The starting design is a 78-residue minibinder that rests its first and third helices against the strands and neighbouring loops of the bacterial sulfur carrier protein ThiS. Nothing here is measured: all structures and all changes in binding are a model's predictions.

Target sequence: MTATASSQSLTVQVNGQTHRIAPGCTIAAMLSALGIAPERVAVERNREIVPRSTLGDVAVNEGDAFEIVHFVGGG

Starting design: SILEGLSKDEITDIKLILNMLYKMKKRAEPGLSKQEVKDIFYNNLAKMKKHVAQHGPHVTDEQLKEVMEQYFAKVLRQ

This is the structural model for those sequences.
Amino acid sequence: MTATASSQSLTVQVNGQTHRIAPGCTIAAMLSALGIAPERVAVERNREIVPRSTLGDVAVNEGDAFEIVHFVGGG
Amino acid sequence: SILEGLSKDEITDIKLILNMLYKMKKRAEPGLSKQEVKDIFYNNLAKMKKHVAQHGPHVTDEQLKEVMEQYFAKVLRQ
């Protein structure tokens, strides 16, 4: 078995819906791929708030659960 | 007023952050009443202020307390 752990998509939850995300993807890149402007939202990952300034630095992991809130004024 | 210096949009965004935090708390501890969550937020004002500052405007303690009061007045009526 040459199970080169092929870089299979990751499975995550976003606002209660299942999504498949490229491995090695940051939260900011995931948001952009979903059509969400990272600068216009607040993000909760696995019951923890992710500071907006770190969205480009935090990797998406298999099984992550995200809640996304869209801002009116700040976004 | 206490909220002079915050725009309507900023106040709305603070309330959106508070709602996100409220839902997080209810999901973590589903047995808490609305009033119990309110009490927890007030007892942890510094942490709440930090969360608001990470995503919205910087606020004084008094401004955050007032927005929290408005937010929970609506939540408790439901």

Along helix 1, binder Asp9, Asp13 and Ile17 meet the target's Phe71–Gly73 loop. Binder Met20, Leu21 and Met24 gather around target Ile49, and binder Arg27 forms a salt bridge with target Glu44. From helix 3, His51, Gln54 and His55 cover the target around Ile49 and Pro51. Each mutant carries swaps in the binder and is compared with the template, the best design so far.

The first mutant, with asparagine in place of Asp13 and leucine in place of Met20, is predicted to bind better. Asn13 keeps the contact with target Phe71 and the hydrogen bond to the Val72 backbone, but drops the one to Gly73. Leu20 stays on target Ile49 and Val69 and trades Ala42 for Glu44. Either the loss of charge or the more compact hydrophobic side chain could be responsible. Both swaps enter the template.

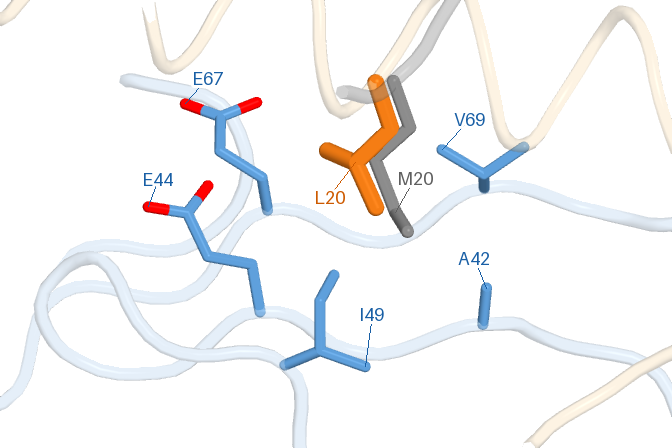
Leucine (orange) in place of Met20 (gray), with target Ala42, Glu44, Ile49 and Val69 in blue. Dashes in these pictures mark polar contacts in a single prediction; the text goes by what most predictions agree on, which may be fewer bonds.

With alanine in place of Leu16 and proline in place of Leu21, predicted binding is far worse. In the template, Leu16 lies against target Val69 and Phe71, and Leu21 against target Ile49; the mutant cannot be placed reliably. Alanine removes nonpolar surface and proline tends to break helices, so either may contribute.

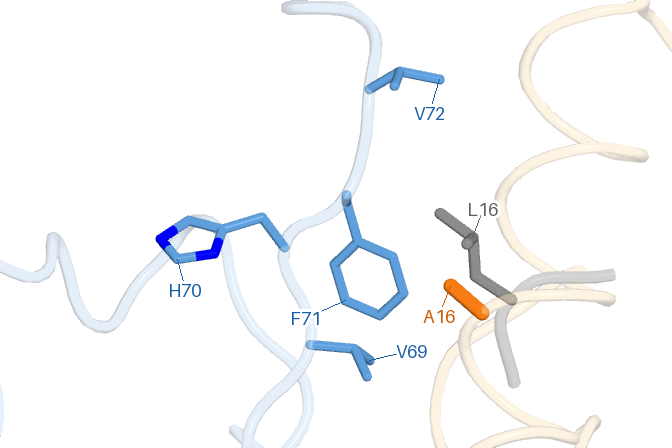
Alanine in place of Leu16, near target Val69 and Phe71.

Phenylalanine in place of Asn13, together with valine in place of Leu16, is also predicted to bind far worse. No dependable bound structure emerges. A phenylalanine side chain cannot reproduce the hydrogen bond to the target's Val72 backbone, and valine, shorter and less suited to helices than leucine, may fall short of target Val69 and Phe71.

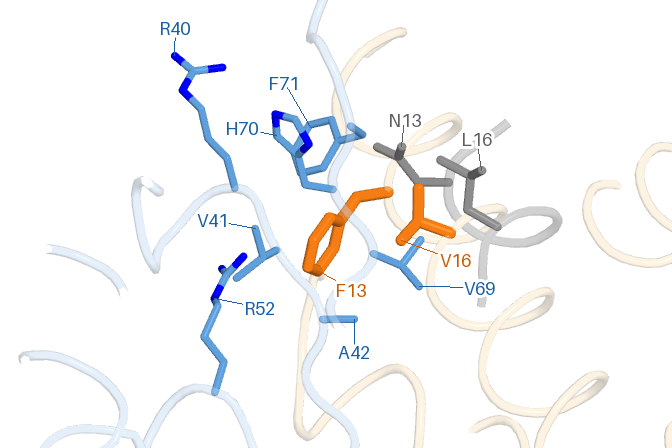
Phenylalanine in place of Asn13 and valine in place of Leu16, near target Val69, His70 and Phe71.

A mutant with phenylalanine in place of His55 is predicted to bind far better. In the template, the histidine touches target Ala42, Arg52 and Phe71, whereas the new ring touches Ala42, Ile49 and Phe71. This patch is largely nonpolar and probably suits a ring that has no polar nitrogens to bury. Phe55 is carried forward.

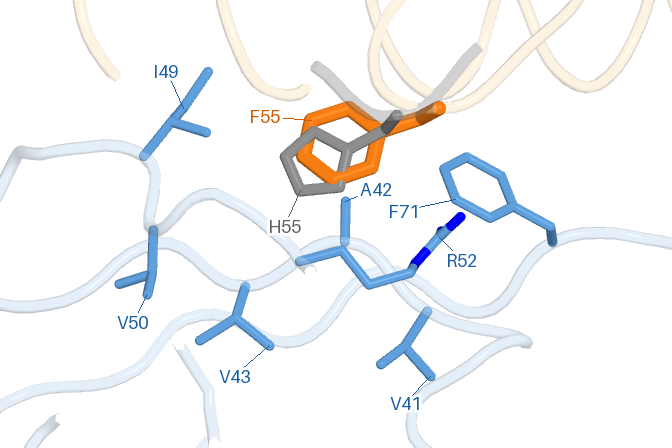
Phenylalanine in place of His55, among target Ala42, Ile49, Arg52 and Phe71.

Putting aspartate in place of Arg27 and glutamate in place of Phe55 makes predicted binding much worse. Asp27 loses the salt bridge to target Glu44 and only grazes Arg47. Glu55 gains a salt bridge and hydrogen bonds with target Arg52 but leaves the nonpolar patch, and binder Leu16 loses target Phe71. The new polar bonds apparently cannot repay these losses.

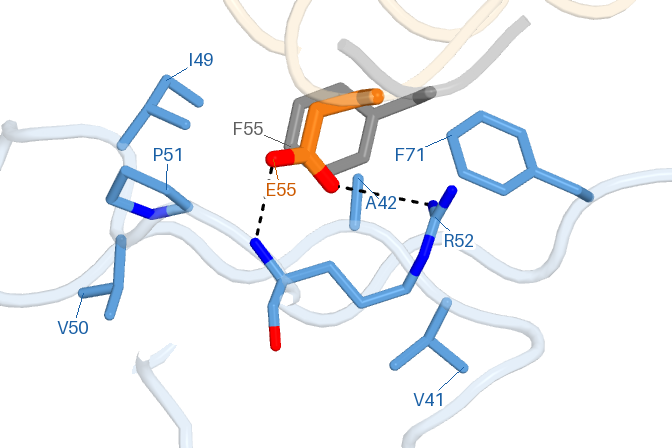
Glutamate in place of Phe55, with target Ala42, Ile49, Arg52 and Phe71.

The next mutant has aspartate in place of Asn13 and glutamine in place of Met24, and is predicted to bind far worse. Asp13 extends its hydrogen bonding along the target backbone from Val72 to Gly74. Gln24, however, retains only target Ile49, where methionine also covers Glu44 and Glu48. Binder Arg27 gains target Arg47, while binder Thr12 and Leu20 lose target Val72 and Val69, respectively. Thinner packing may outweigh the added hydrogen bonds.

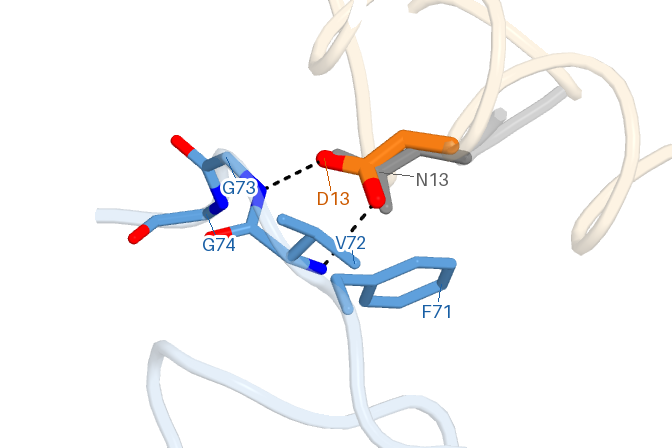
Aspartate in place of Asn13, beside target Phe71 through Gly74.

Serine in place of Glu4 leaves predicted binding essentially unchanged. Neither side chain makes lasting contact with the target from this binder loop, which likely explains the indifference. The template keeps Glu4.

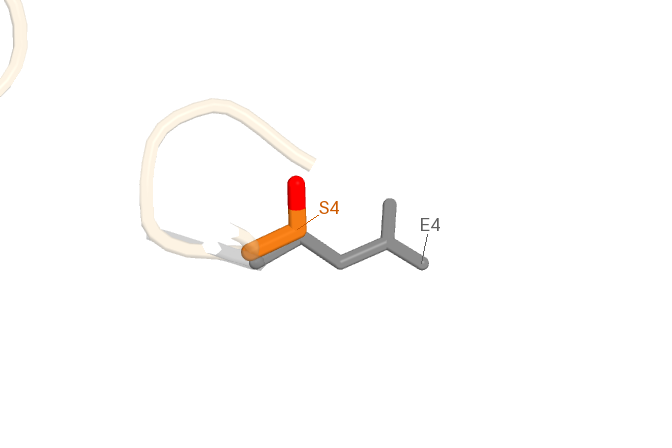
Serine in place of Glu4, with no target residue near enough to show.

With phenylalanine in place of Leu20 and glutamate in place of Arg27, the design is predicted to bind far worse. Leu20 touches target Glu44 and Val69 in this template, and the ring adds Ala42, Val43 and Ile49. Glu27 forms a salt bridge with target Arg47 instead of Glu44. The ring may crowd the strands, and the reversed charge may be repelled by target Glu44.

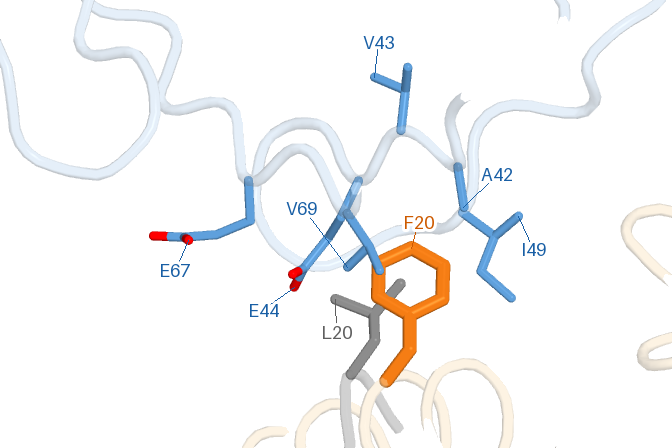
Phenylalanine in place of Leu20, facing target Ala42, Val43, Glu44, Ile49 and Val69.

A single swap, asparagine in place of Met24, gives far worse predicted binding. Asn24 hydrogen-bonds to target Glu44 and touches Arg47, but gives up methionine's contacts with Glu48 and Ile49. This suggests that a long nonpolar side chain across this target loop is worth more than a hydrogen bond for which water can compete.

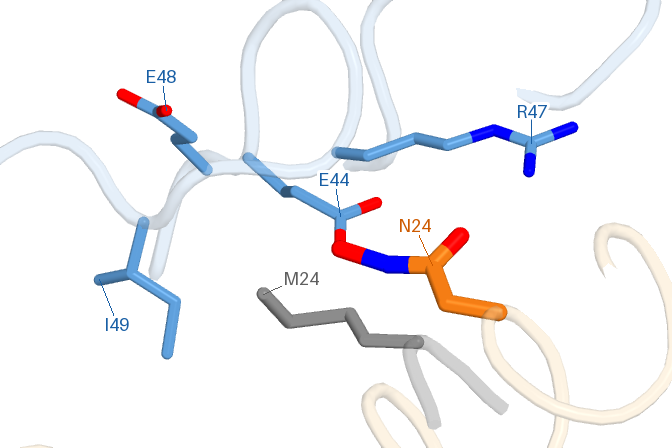
Asparagine in place of Met24, beside target Glu44, Arg47, Glu48 and Ile49.

Aspartate in place of Asn13, paired with glycine in place of Leu16, is predicted to bind much worse. The model finds no trustworthy arrangement for the complex. Glycine removes a side chain that rests on target Phe71 and probably loosens helix 1. Since other designs with Asp13 do dock, glycine is the likelier cause, though it is not tested alone.

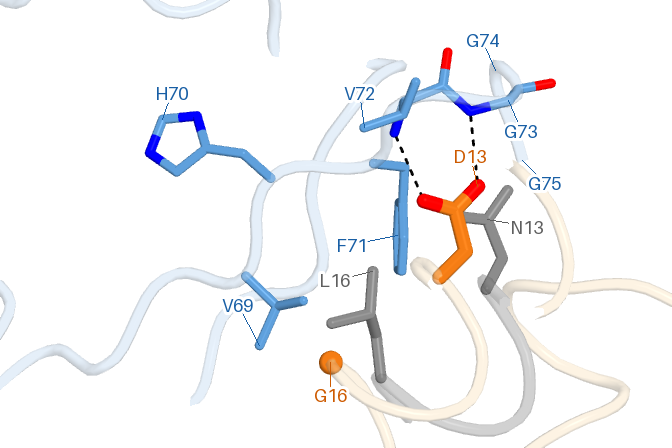
Aspartate in place of Asn13 and glycine in place of Leu16, along target Val69 through Gly75.

For glutamate in place of Asp9 and methionine in place of Leu21, the prediction is worse binding. Asp9 lies along target Val72, Gly73 and Gly74 and hydrogen-bonds to the Gly75 backbone, while Glu9 keeps only target Val72. Met21, like the leucine in this template, merely brushes target Ile49. The shorter acid may fit the target's tail better, although the two effects are not separated.

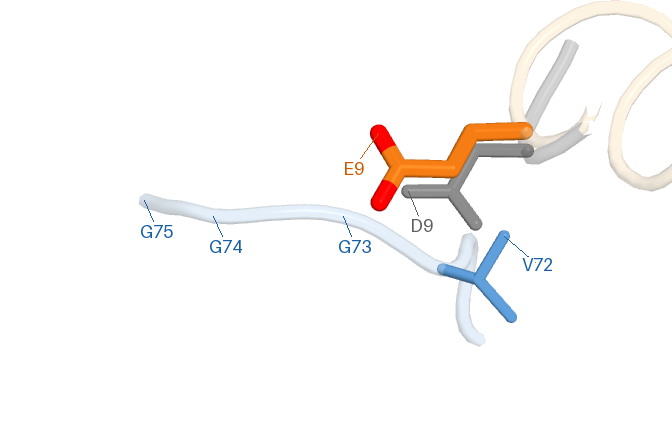
Glutamate in place of Asp9, next to target Val72 through Gly75.

A mutant carrying tyrosine in place of Arg27 and lysine in place of Gln54 is predicted to bind far worse. Its position on the target is uncertain, so only the old contacts offer clues. Tyrosine cannot form the salt bridge with target Glu44, and lysine brings a positive charge to a site that skims target Ile49, Pro51 and the likewise positive Arg52.

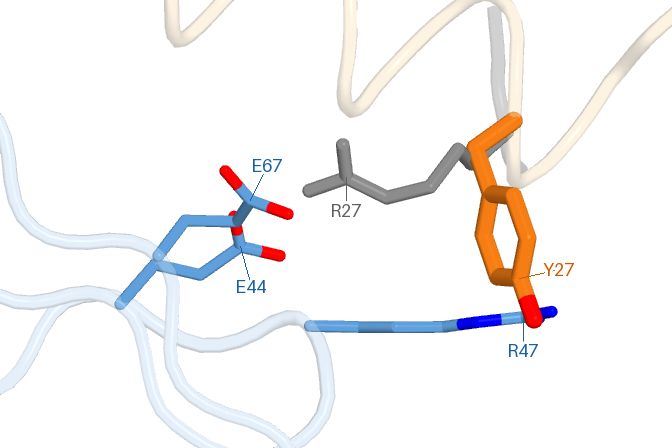
Tyrosine in place of Arg27, overlaid on the template's pose, with target Glu44, Arg47 and Glu67.

On its own, phenylalanine in place of Leu20 is predicted to bind worse. The ring again adds target Ala42, Val43 and Ile49, and binder Arg27 gains target Glu67. These extra contacts do not explain the decline, though crowding is plausible. The larger drop when Glu27 accompanies this swap suggests that the charge reversal has a cost of its own.

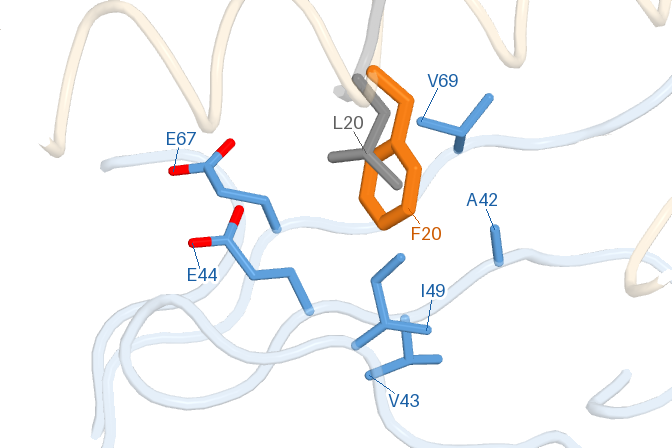
Phenylalanine in place of Leu20, with target Ala42, Val43, Glu44, Ile49, Glu67 and Val69.

Phenylalanine in place of Leu16 makes predicted binding far worse. The ring keeps target Phe71 and adds Val69, while binder Met24 loses target Glu48. A bulky group here may shift helix 1 and disturb packing farther along, but the contact changes are modest for so large an effect.

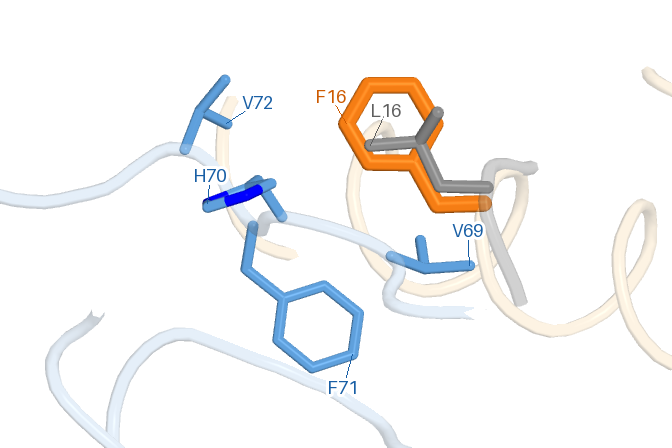
Phenylalanine in place of Leu16, against target Val69 and Phe71.

With isoleucine in place of Leu21 and phenylalanine in place of Gly56, the mutant is predicted to bind better. Ile21 settles against target Ile49, which leucine only brushes; Phe56, in a binder loop, has no persistent target contact. Binder Leu16 moves from target Phe71 to Val69, binder Leu20 and Met24 gain target Ala42 and Arg47, respectively, and binder Phe55 loses target Ile49. Closer packing or a stiffer loop could explain the gain, and both swaps join the template.

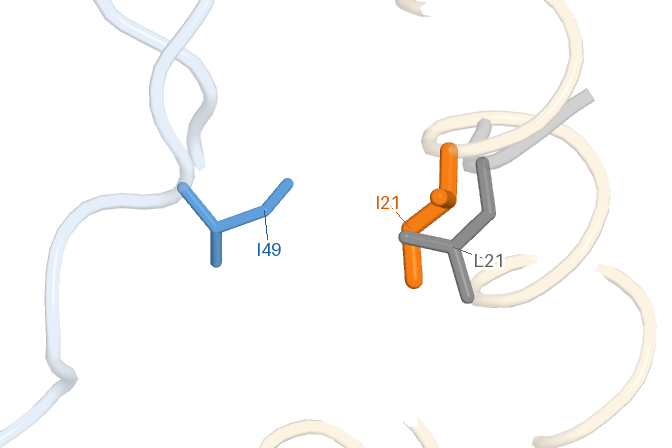
Isoleucine in place of Leu21, beside target Ile49.

Threonine in place of Ile21 and leucine in place of Phe55 together give far worse predicted binding. Thr21 scarcely reaches target Ile49. Leu55 keeps target Arg52 and Phe71, but both it and binder Leu20 lose target Ala42. The smaller side chains probably leave the nonpolar patch underfilled.

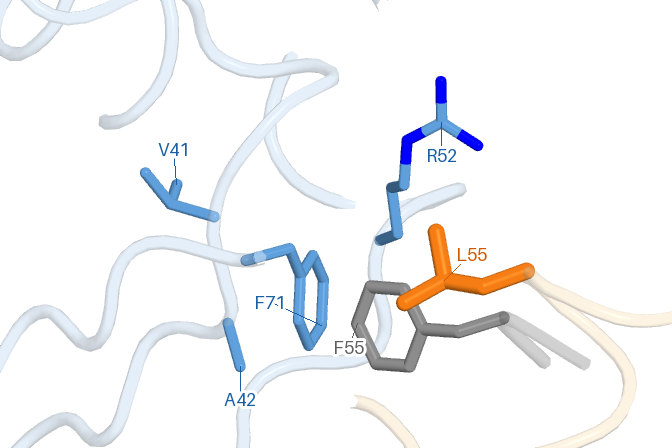
Leucine in place of Phe55, with target Val41, Ala42, Arg52 and Phe71.

The mutant with valine in place of Ile21 and tryptophan in place of Arg27 is predicted to bind worse. Val21 makes only glancing contact with target Ile49, and Trp27 leans on target Arg47 with no salt bridge to Glu44. Binder Leu20 and Met24 lose target Ala42 and Glu48, respectively. A new salt bridge from binder Lys23 to target Glu67 may offset part of the loss.

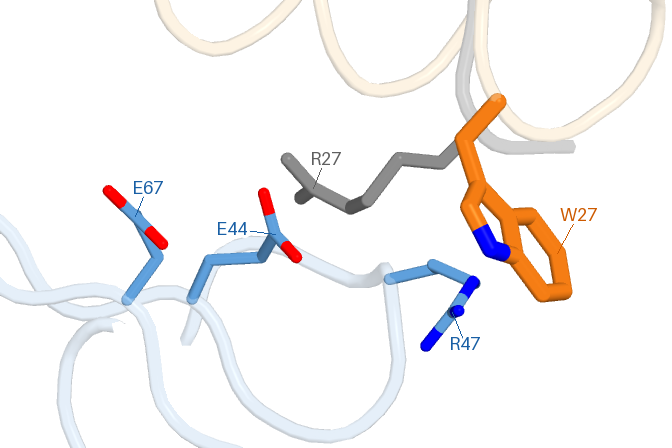
Tryptophan in place of Arg27, near target Glu44, Arg47 and Glu67.

The best design overall differs from the start by Asn13, Leu20, Ile21, Phe55 and Phe56. It is predicted to bind far better than the starting design, and its interface is modelled with confidence.

Final design: SILEGLSKDEITNIKLILNLIYKMKKRAEPGLSKQEVKDIFYNNLAKMKKHVAQFFPHVTDEQLKEVMEQYFAKVLRQ

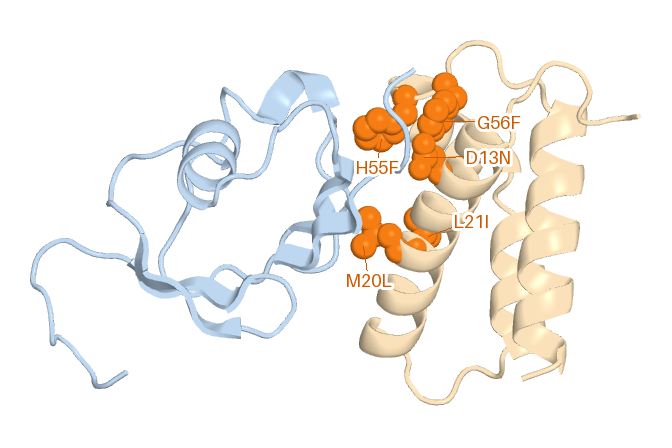
The final complex, with the target in pale blue, the binder in pale orange and side chains that differ from the start as orange spheres.

The predictions favor a binder that covers the target's nonpolar Ala42, Ile49, Val69 and Phe71 with hydrophobic side chains of matching size. Single swaps support phenylalanine over histidine at binder position 55, methionine over asparagine at 24, and leucine over phenylalanine at 16 and 20. Binder Ile21, against target Ile49, is favored too, though only in combination with binder Phe56.

At the edges, the favored design uses short polar residues, Asp9 and Asn13, along the target's tail, and Arg27 opposite target Glu44; these preferences rest on paired swaps. The predictions argue against polar replacements in the hydrophobic centre, aromatic bulk at binder positions 16 and 20 and, less directly, an acid at 27 or proline and glycine within helix 1. They do not reward extra hydrogen bonds or salt bridges gained at the expense of nonpolar packing.